# Designing a minibinder against Spore coat protein F

Our target is Spore coat protein F, from Eubacteriales.

Here is its sequence: MSQFSDLDMLYDYEKDASSAAMGYMTLATRSHHGDLRQIYLRLANEATNAHSKVSKLINQSGGIA

And here is the minibinder we start from: MAEAEIKKFKNFSFVEILRVIHVIANDIHPEDKDPSELEVFEEFVEAVIEAIEEFMRSQDPRFKKNKKAAEAHQAFRQDIIQALEEIFEIFKKS

Computed backbone of the complex, before any changes:
Amino acid sequence: MSQFSDLDMLYDYEKDASSAAMGYMTLATRSHHGDLRQIYLRLANEATNAHSKVSKLINQSGGIA
Amino acid sequence: MAEAEIKKFKNFSFVEILRVIHVIANDIHPEDKDPSELEVFEEFVEAVIEAIEEFMRSQDPRFKKNKKAAEAHQAFRQDIIQALEEIFEIFKKS
């Protein structure tokens, strides 16, 4: 498989992780239950961690992230 | 009932799955349920967790050739599974 195809897959995951982070933040702002809100905030944070890890892989593969 | 809902989850993204769980948990609050309704709710919650775990157990095809990306995805998947278990524990105790 060419390096270009692998990079396309990394960009696709990066977009999904960004969307997940925004989605979990939206759920957090709509939660009235404090324990649920904190869990959603943690998931938003972990989604940004996954995004960061993939951004590093994109940069290491010659992409722009 | 639960089987139909589980089938829907197999077509959902991460965000859609968590959104569905959030809606179900808010709608199936046990504050006025008798014991048989609570047992059905717990069985449904367990079935949803199992379906989500199976859906997320398989490796994302986008990372078949990139082991580091697959590891990052697996780590985030475990975070999601843990959070779902915590959410269901909250509703079991409420």

Every structure and effect we discuss is a computational prediction, unconfirmed by experiment.

## 1. p.Ile90Val

Scoring p.Ile90Val suggests poorer binding than the starting design, our incumbent. Binder Ile90, in helix 5, rests against target Asp35. Valine keeps the branched shape but is a carbon shorter, so it may not reach as well. The mutant has no reliable placement on the target, which leaves us no new contacts to inspect.

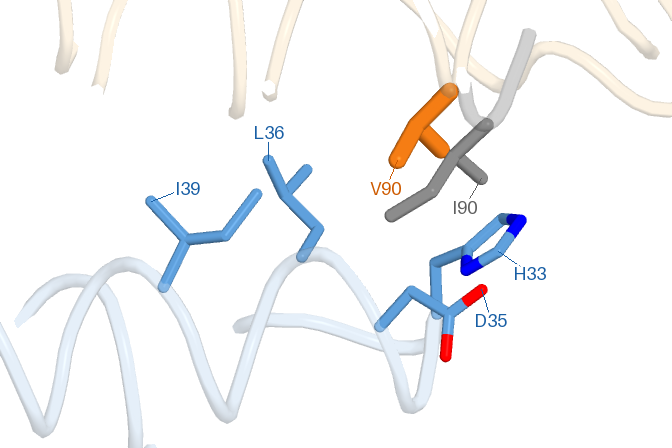
Here is p.Ile90Val, old side chain gray and new one orange, with target His33, Asp35, Leu36 and Ile39 in blue. In every panel, a dashed line is a polar contact in that particular model; the description keeps to bonds found in a majority of the models.

## 2. p.Phe63Tyr + p.Asp79Leu + p.Ile80Tyr

Adding p.Phe63Tyr + p.Asp79Leu + p.Ile80Tyr is expected to weaken binding, so the incumbent stays. Binder Phe63 lies against target Tyr13, binder Asp79 meets target Glu46, and binder Ile80 just grazes target Tyr24 and Leu43. The bulkier replacements might crowd the interface, but the new complex is uncertain, and we cannot divide the blame.

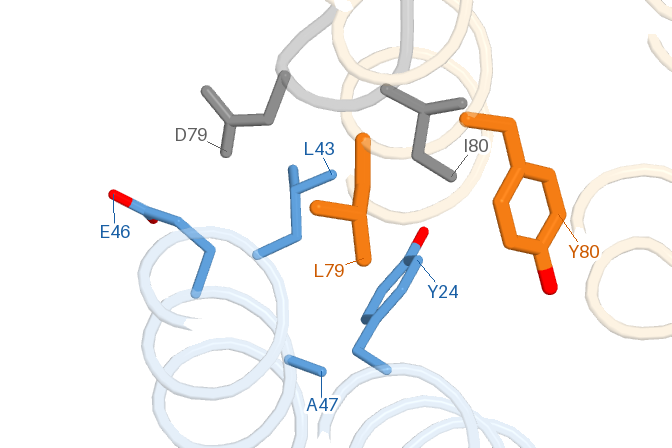
We see p.Asp79Leu + p.Ile80Tyr with target Tyr24, Leu43, Glu46 and Ala47.

## 3. p.Ala83Glu

The predicted outcome of p.Ala83Glu is a loss of engagement with the target. The binder's small Ala83, in helix 5, sits against target Leu43. Glutamate would bring length and charge to that hydrophobic contact, plausibly a poor match, though no dependable arrangement emerges to show it. We keep alanine.

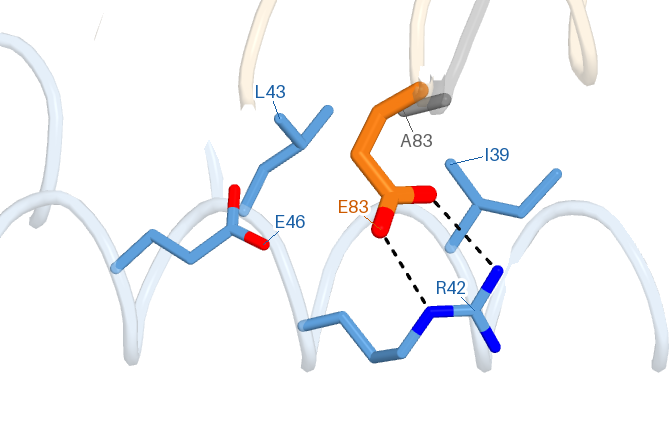
This is p.Ala83Glu with target Ile39, Arg42, Leu43 and Glu46.

## 4. p.Pro61Ile + p.Phe63Tyr + p.Ile90Pro

Scoring p.Pro61Ile + p.Phe63Tyr + p.Ile90Pro points to poorer predicted binding, and we keep none of them. Binder Pro61 only brushes target Met9, while binder Phe63 and Ile90 meet target Tyr13 and Asp35, respectively. Proline lacks the backbone hydrogen that helices rely on and could disturb helix 5. With three changes and an unsettled complex, that remains a guess.

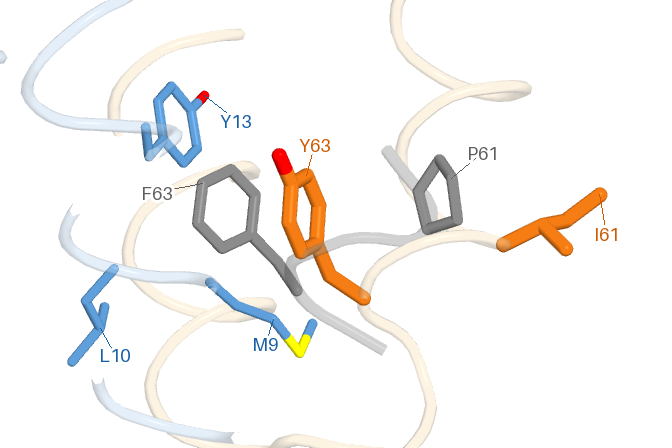
Here are p.Pro61Ile + p.Phe63Tyr with target Met9, Leu10 and Tyr13.

## 5. p.Ile87Asn

Putting p.Ile87Asn into the binder should make modelled binding weaker. Binder Ile87 nestles against target Leu36, Ile39 and Tyr40, a largely hydrophobic patch. Asparagine's amide prefers water or hydrogen-bond partners, so it probably suits this surface badly. The mutant finds no convincing position, and isoleucine stays.

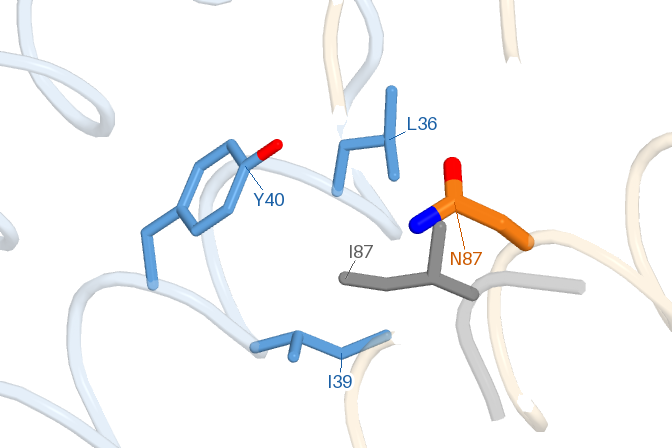
We see p.Ile87Asn overlaid on the incumbent's pose, with target Leu36, Ile39 and Tyr40.

## 6. p.Ala72Arg

For p.Ala72Arg, the computed outcome is a loss of engagement. Binder Ala72 touches target Lys53, so arginine would put a long, positive side chain beside another one. Repulsion and crowding are both plausible, but the mutant's contacts are too uncertain to tell us. The incumbent stands.

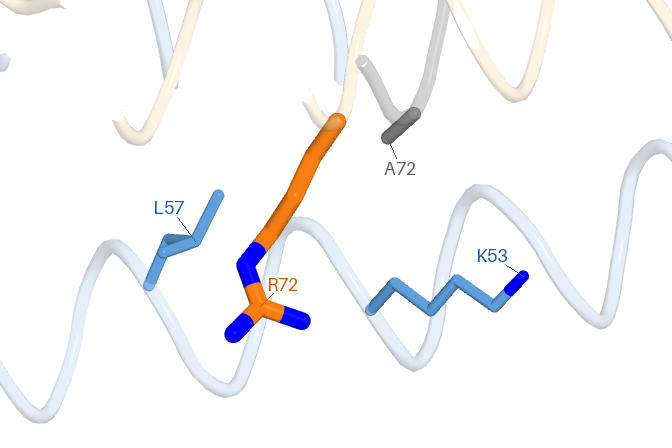
This is p.Ala72Arg with target Lys53 and Leu57.

## 7. p.Phe63Tyr

Scoring p.Phe63Tyr on its own suggests poorer binding in the prediction. Binder Phe63, in helix 4, lays its ring against target Tyr13. Tyrosine adds only a hydroxyl, yet the binder can no longer be placed with confidence. The contacts do not explain why, and the incumbent is unchanged.

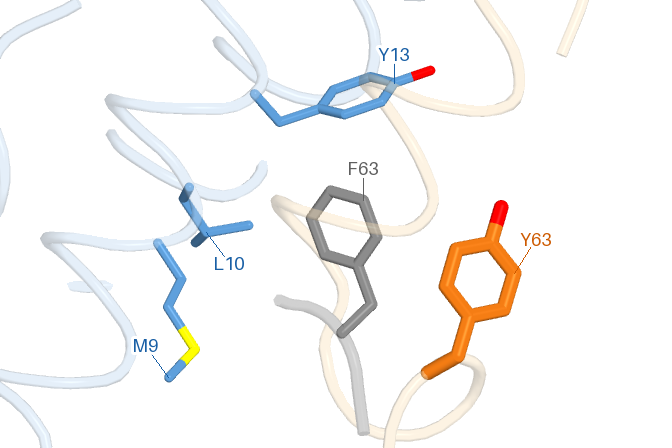
Here p.Phe63Tyr is superimposed on the incumbent's pose, with target Met9, Leu10 and Tyr13.

## 8. p.Arg62Thr

Adding p.Arg62Thr is predicted to make binding weaker. Binder Arg62 lies along target Met9, Asp12 and Tyr13, and forms salt bridges with target Asp12 and Asp16. Threonine has neither the reach nor the charge, so it presumably gives up much of this, although its own contacts are unresolved. We keep arginine.

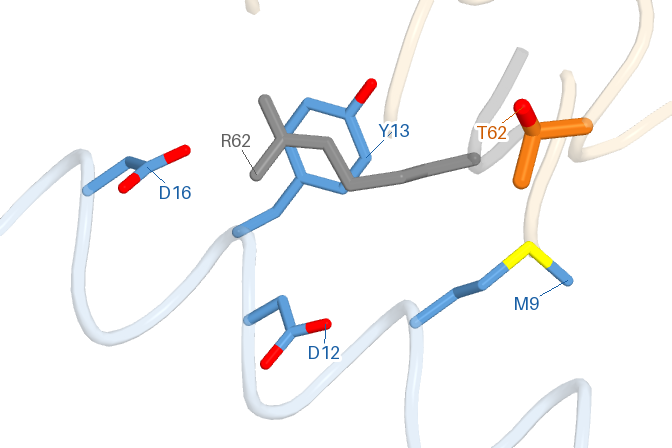
We see p.Arg62Thr with target Met9, Asp12, Tyr13 and Asp16.

## 9. p.His73Glu + p.Asp79Phe + p.Ile87Val

The expected outcome of p.His73Glu + p.Asp79Phe + p.Ile87Val is reduced engagement, so the incumbent holds. Binder His73 hydrogen-bonds to target Tyr13, binder Asp79 neighbours target Glu46, and binder Ile87 covers the patch around target Ile39. Valine may cover that patch less fully, and phenylalanine may be too large. Without a trustworthy complex or separate tests, we cannot single out a cause.

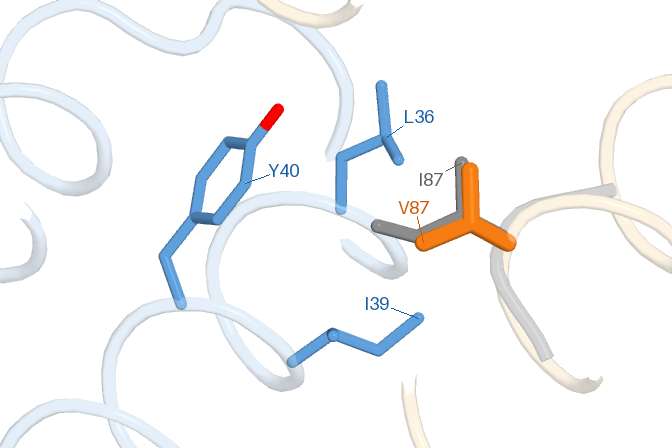
This is p.Ile87Val with target Leu36, Ile39 and Tyr40.

## 10. p.Glu86Asn

Scoring p.Glu86Asn suggests poorer modelled binding. Binder Glu86, in helix 5, forms a salt bridge with target Arg42. Asparagine is shorter and neutral, so losing that charge pair is the likely cost. The mutant settles into no clear arrangement, and glutamate stays.

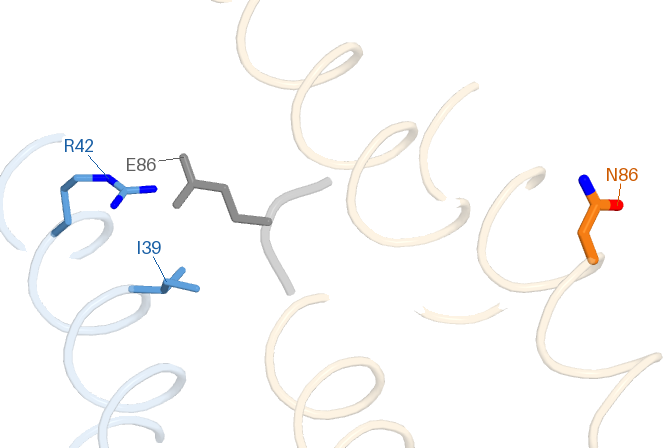
Here p.Glu86Asn is laid over the incumbent's pose, with target Ile39 and Arg42.

## 11. p.Ala69Leu

Adding p.Ala69Leu to the binder should make predicted binding tighter. Binder Ala69, in helix 5, scarcely reaches target Leu10 and Leu57. Leucine extends far enough to press against target Leu10 and Tyr13. We can infer that it fills an underused hydrophobic space, and this design becomes the incumbent.

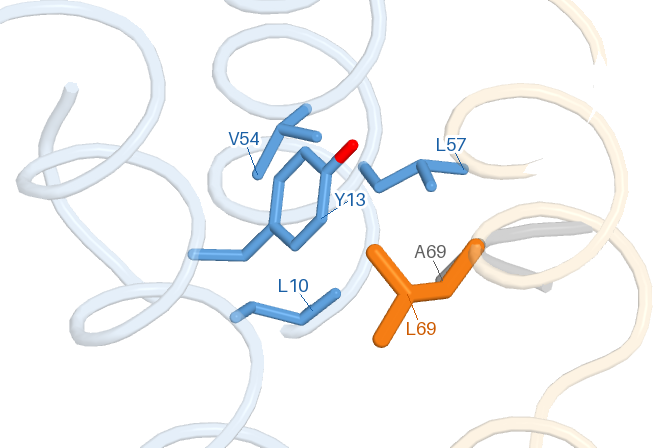
We see p.Ala69Leu with target Leu10, Tyr13, Val54 and Leu57.

## 12. p.Leu18Asn + p.Leu69Lys + p.Ile80Thr

The computed outcome of p.Leu18Asn + p.Leu69Lys + p.Ile80Thr is a large loss of engagement. Binder Leu18 contacts target Tyr24, binder Leu69 contacts target Leu10 and Tyr13, and binder Ile80 skims target Tyr24 and Leu43. Each becomes polar or charged, and no credible complex remains. Lost hydrophobic packing is a reasonable reading of the set as a whole, which we discard.

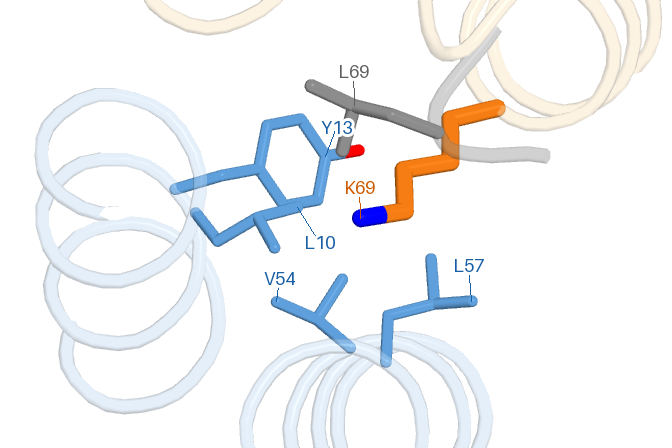
This is p.Leu69Lys overlaid on the incumbent's pose, with target Leu10, Tyr13, Val54 and Leu57.

## 13. p.Asp79Ala

Scoring p.Asp79Ala suggests better predicted binding, and we carry it forward. Binder Asp79 holds a negative charge close to target Glu46. Alanine keeps the contact and probably relieves the repulsion. Elsewhere, binder Glu43 gains a hydrogen bond to target Ser31 and contact with target Leu36.

Recall that leucine and phenylalanine also remove this charge, in designs 2 and 9. Their size, their companion mutations or the earlier background could have masked any benefit.

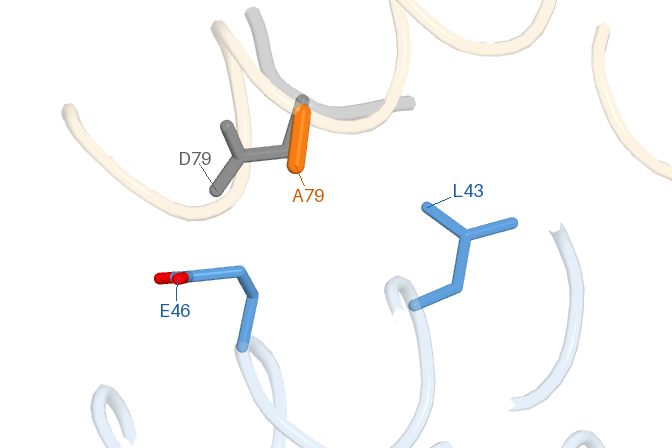
Here is p.Asp79Ala with target Leu43 and Glu46.

## 14. p.Asn26Glu + p.Phe63Tyr + p.His73Ser

Adding p.Asn26Glu + p.Phe63Tyr + p.His73Ser is expected to tighten binding, and all three enter the incumbent. Binder Asn26 has no consistent partner on the target, whereas Glu26 hydrogen-bonds to target Tyr40. Binder Tyr63 and Ser73 both stay against target Tyr13, though the histidine's hydrogen bond disappears. Meanwhile, binder Phe14 gains contact with target Tyr13 and Asp16, including a backbone hydrogen bond to the latter, and binder Glu43 loses its hydrogen bonds to target Ser31 and the His32 backbone.

Perhaps the smaller serine lets helix 2 settle differently, but no single mutation earns the credit. Notice that p.Phe63Tyr fares worse alone in design 7: either its context matters or its companions outweigh it.

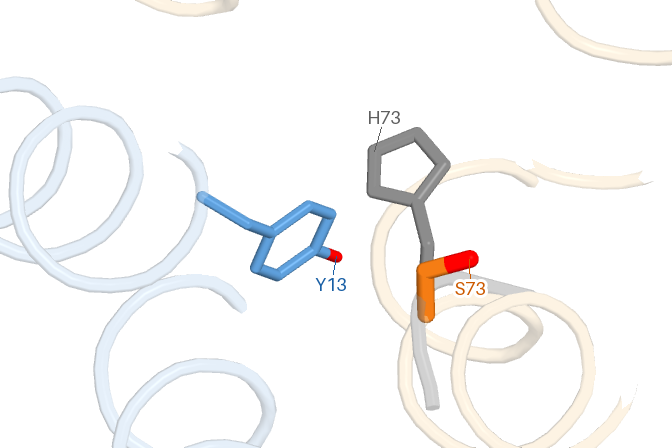
We see p.His73Ser with target Tyr13.

## 15. p.Asn66Leu

For p.Asn66Leu, the predicted outcome is a large loss of engagement. This binder loop position touches target Met9 with either side chain, so the local contact explains little. Farther away, binder Phe14 and Val15 lose their backbone hydrogen bonds to target Asp16, while binder Ile90 picks up target Asp35 and Leu36. Asparagine may support a loop shape that seats the whole binder, and we retain it.

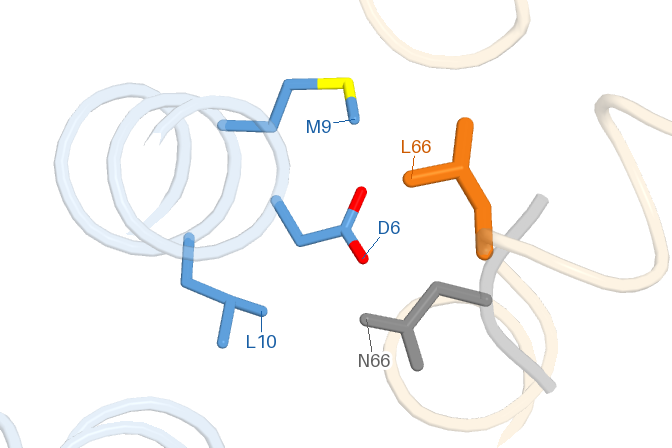
This is p.Asn66Leu with target Asp6, Met9 and Leu10.

## 16. p.Phe76Gln

Scoring p.Phe76Gln suggests far poorer modelled binding. Binder Phe76 spans target Tyr24, Glu46, Ala47 and Ala50. Glutamine keeps the alanine contacts and hydrogen-bonds to target Tyr13, but lets go of Tyr24 and Glu46. Apparently a new polar bond cannot replace the broad ring's packing. Phenylalanine stays.

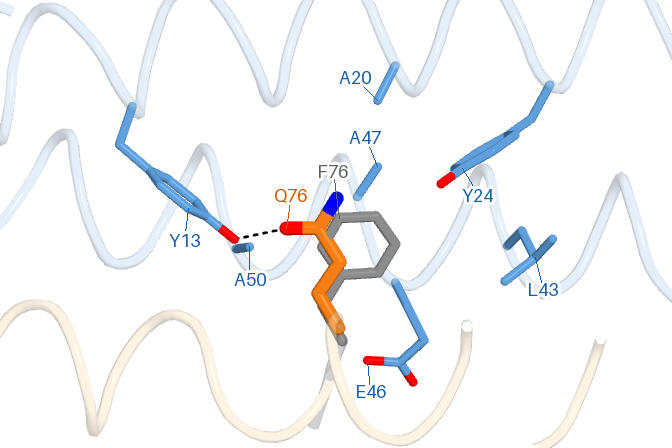
Here is p.Phe76Gln among target residues including Tyr13, Tyr24, Glu46, Ala47 and Ala50.

## 17. p.Val15Thr + p.His29Leu + p.Asn66Leu

Adding p.Val15Thr + p.His29Leu + p.Asn66Leu should make computed binding weaker, so the incumbent remains. Binder Thr15 keeps valine's backbone hydrogen bond to target Asp16 and adds a side-chain bond, but leaves target Ser19. Binder Leu29 reaches target His33 and Leu36, where histidine has no lasting contact, and binder Leu66 touches target Asp6 as well as Met9. Elsewhere, binder Ile90 gains target Asp35, and binder Leu69 loses target Met9.

The setback is milder than with p.Asn66Leu alone, so the other two mutations together may partly compensate.

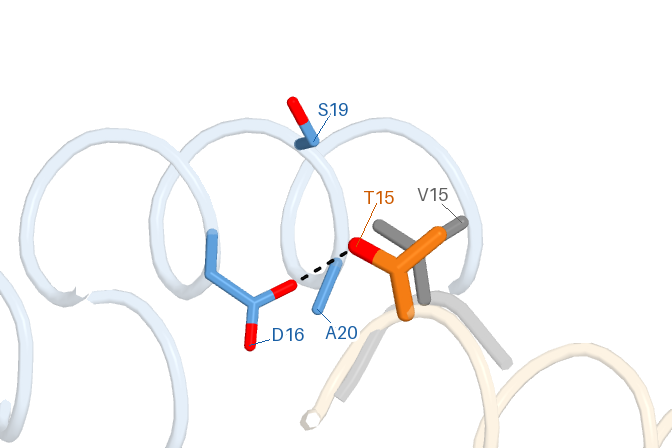
We see p.Val15Thr with target Asp16, Ser19 and Ala20.

## 18. p.Leu18Phe + p.Glu26Tyr + p.Ala72Gln

The modelled outcome of p.Leu18Phe + p.Glu26Tyr + p.Ala72Gln is a large loss of engagement, and we keep none. Binder Leu18 fits against target Ala20, Gly23, Tyr24 and Leu27, binder Glu26 bonds to target Tyr40, and binder Ala72 meets target Lys53. Every replacement is larger, so crowding is plausible, as is losing the glutamate's bond. The mutant's placement is too doubtful to decide.

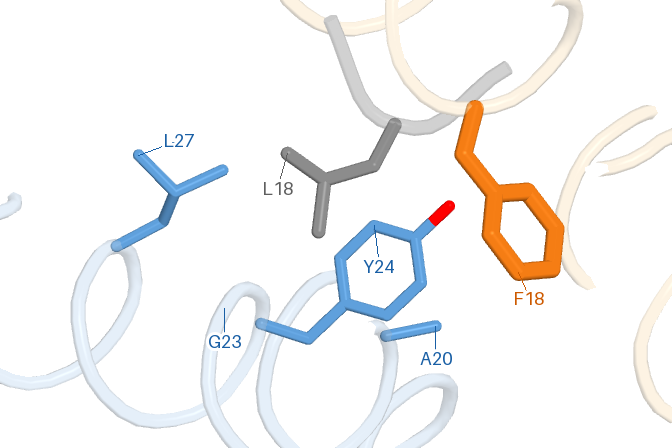
Here p.Leu18Phe is superimposed on the incumbent's pose, with target Ala20, Gly23, Tyr24 and Leu27.

## What this target wants

Our best is design 14, carrying p.Asn26Glu + p.Phe63Tyr + p.Ala69Leu + p.His73Ser + p.Asp79Ala. It is predicted to bind far better than the start, with a confidently modelled interface.

Here is its sequence: MAEAEIKKFKNFSFVEILRVIHVIAEDIHPEDKDPSELEVFEEFVEAVIEAIEEFMRSQDPRYKKNKKLAEASQAFRQAIIQALEEIFEIFKKS

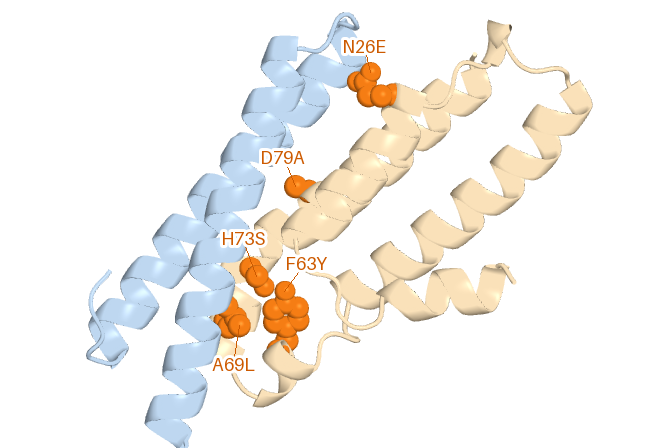
The whole final complex shows the target in pale blue, the binder in pale orange, and side chains changed from the start as orange spheres.

The predictions favor hydrophobic packing from binder helices 2 and 5. That means an aromatic ring at 76 against target Tyr24, Ala47 and Ala50, leucine at 69 against target Leu10 and Tyr13, and isoleucine at 87 against target Ile39. Leucine also appears to suit binder position 18, although we only see it changed alongside other mutations. Where binder positions 72, 79 and 83 face target Lys53, Glu46 and Leu43, small, neutral alanine fares best among the residues tried.

Around that packing, the predictions favor binder Glu86 paired with target Arg42, and arginine at binder position 62, although in the best design it contacts only target Met9. That design also has binder Glu26 bonded to target Tyr40, binder Tyr63 and Ser73 against target Tyr13, and backbone bonds from binder Phe14 and Val15 to target Asp16, which the loop's Asn66 may help preserve.

They disfavor polar replacements at the hydrophobic contacts, like charges facing target Glu46 or Lys53, and leucine at binder position 66, even when it arrives with new contacts.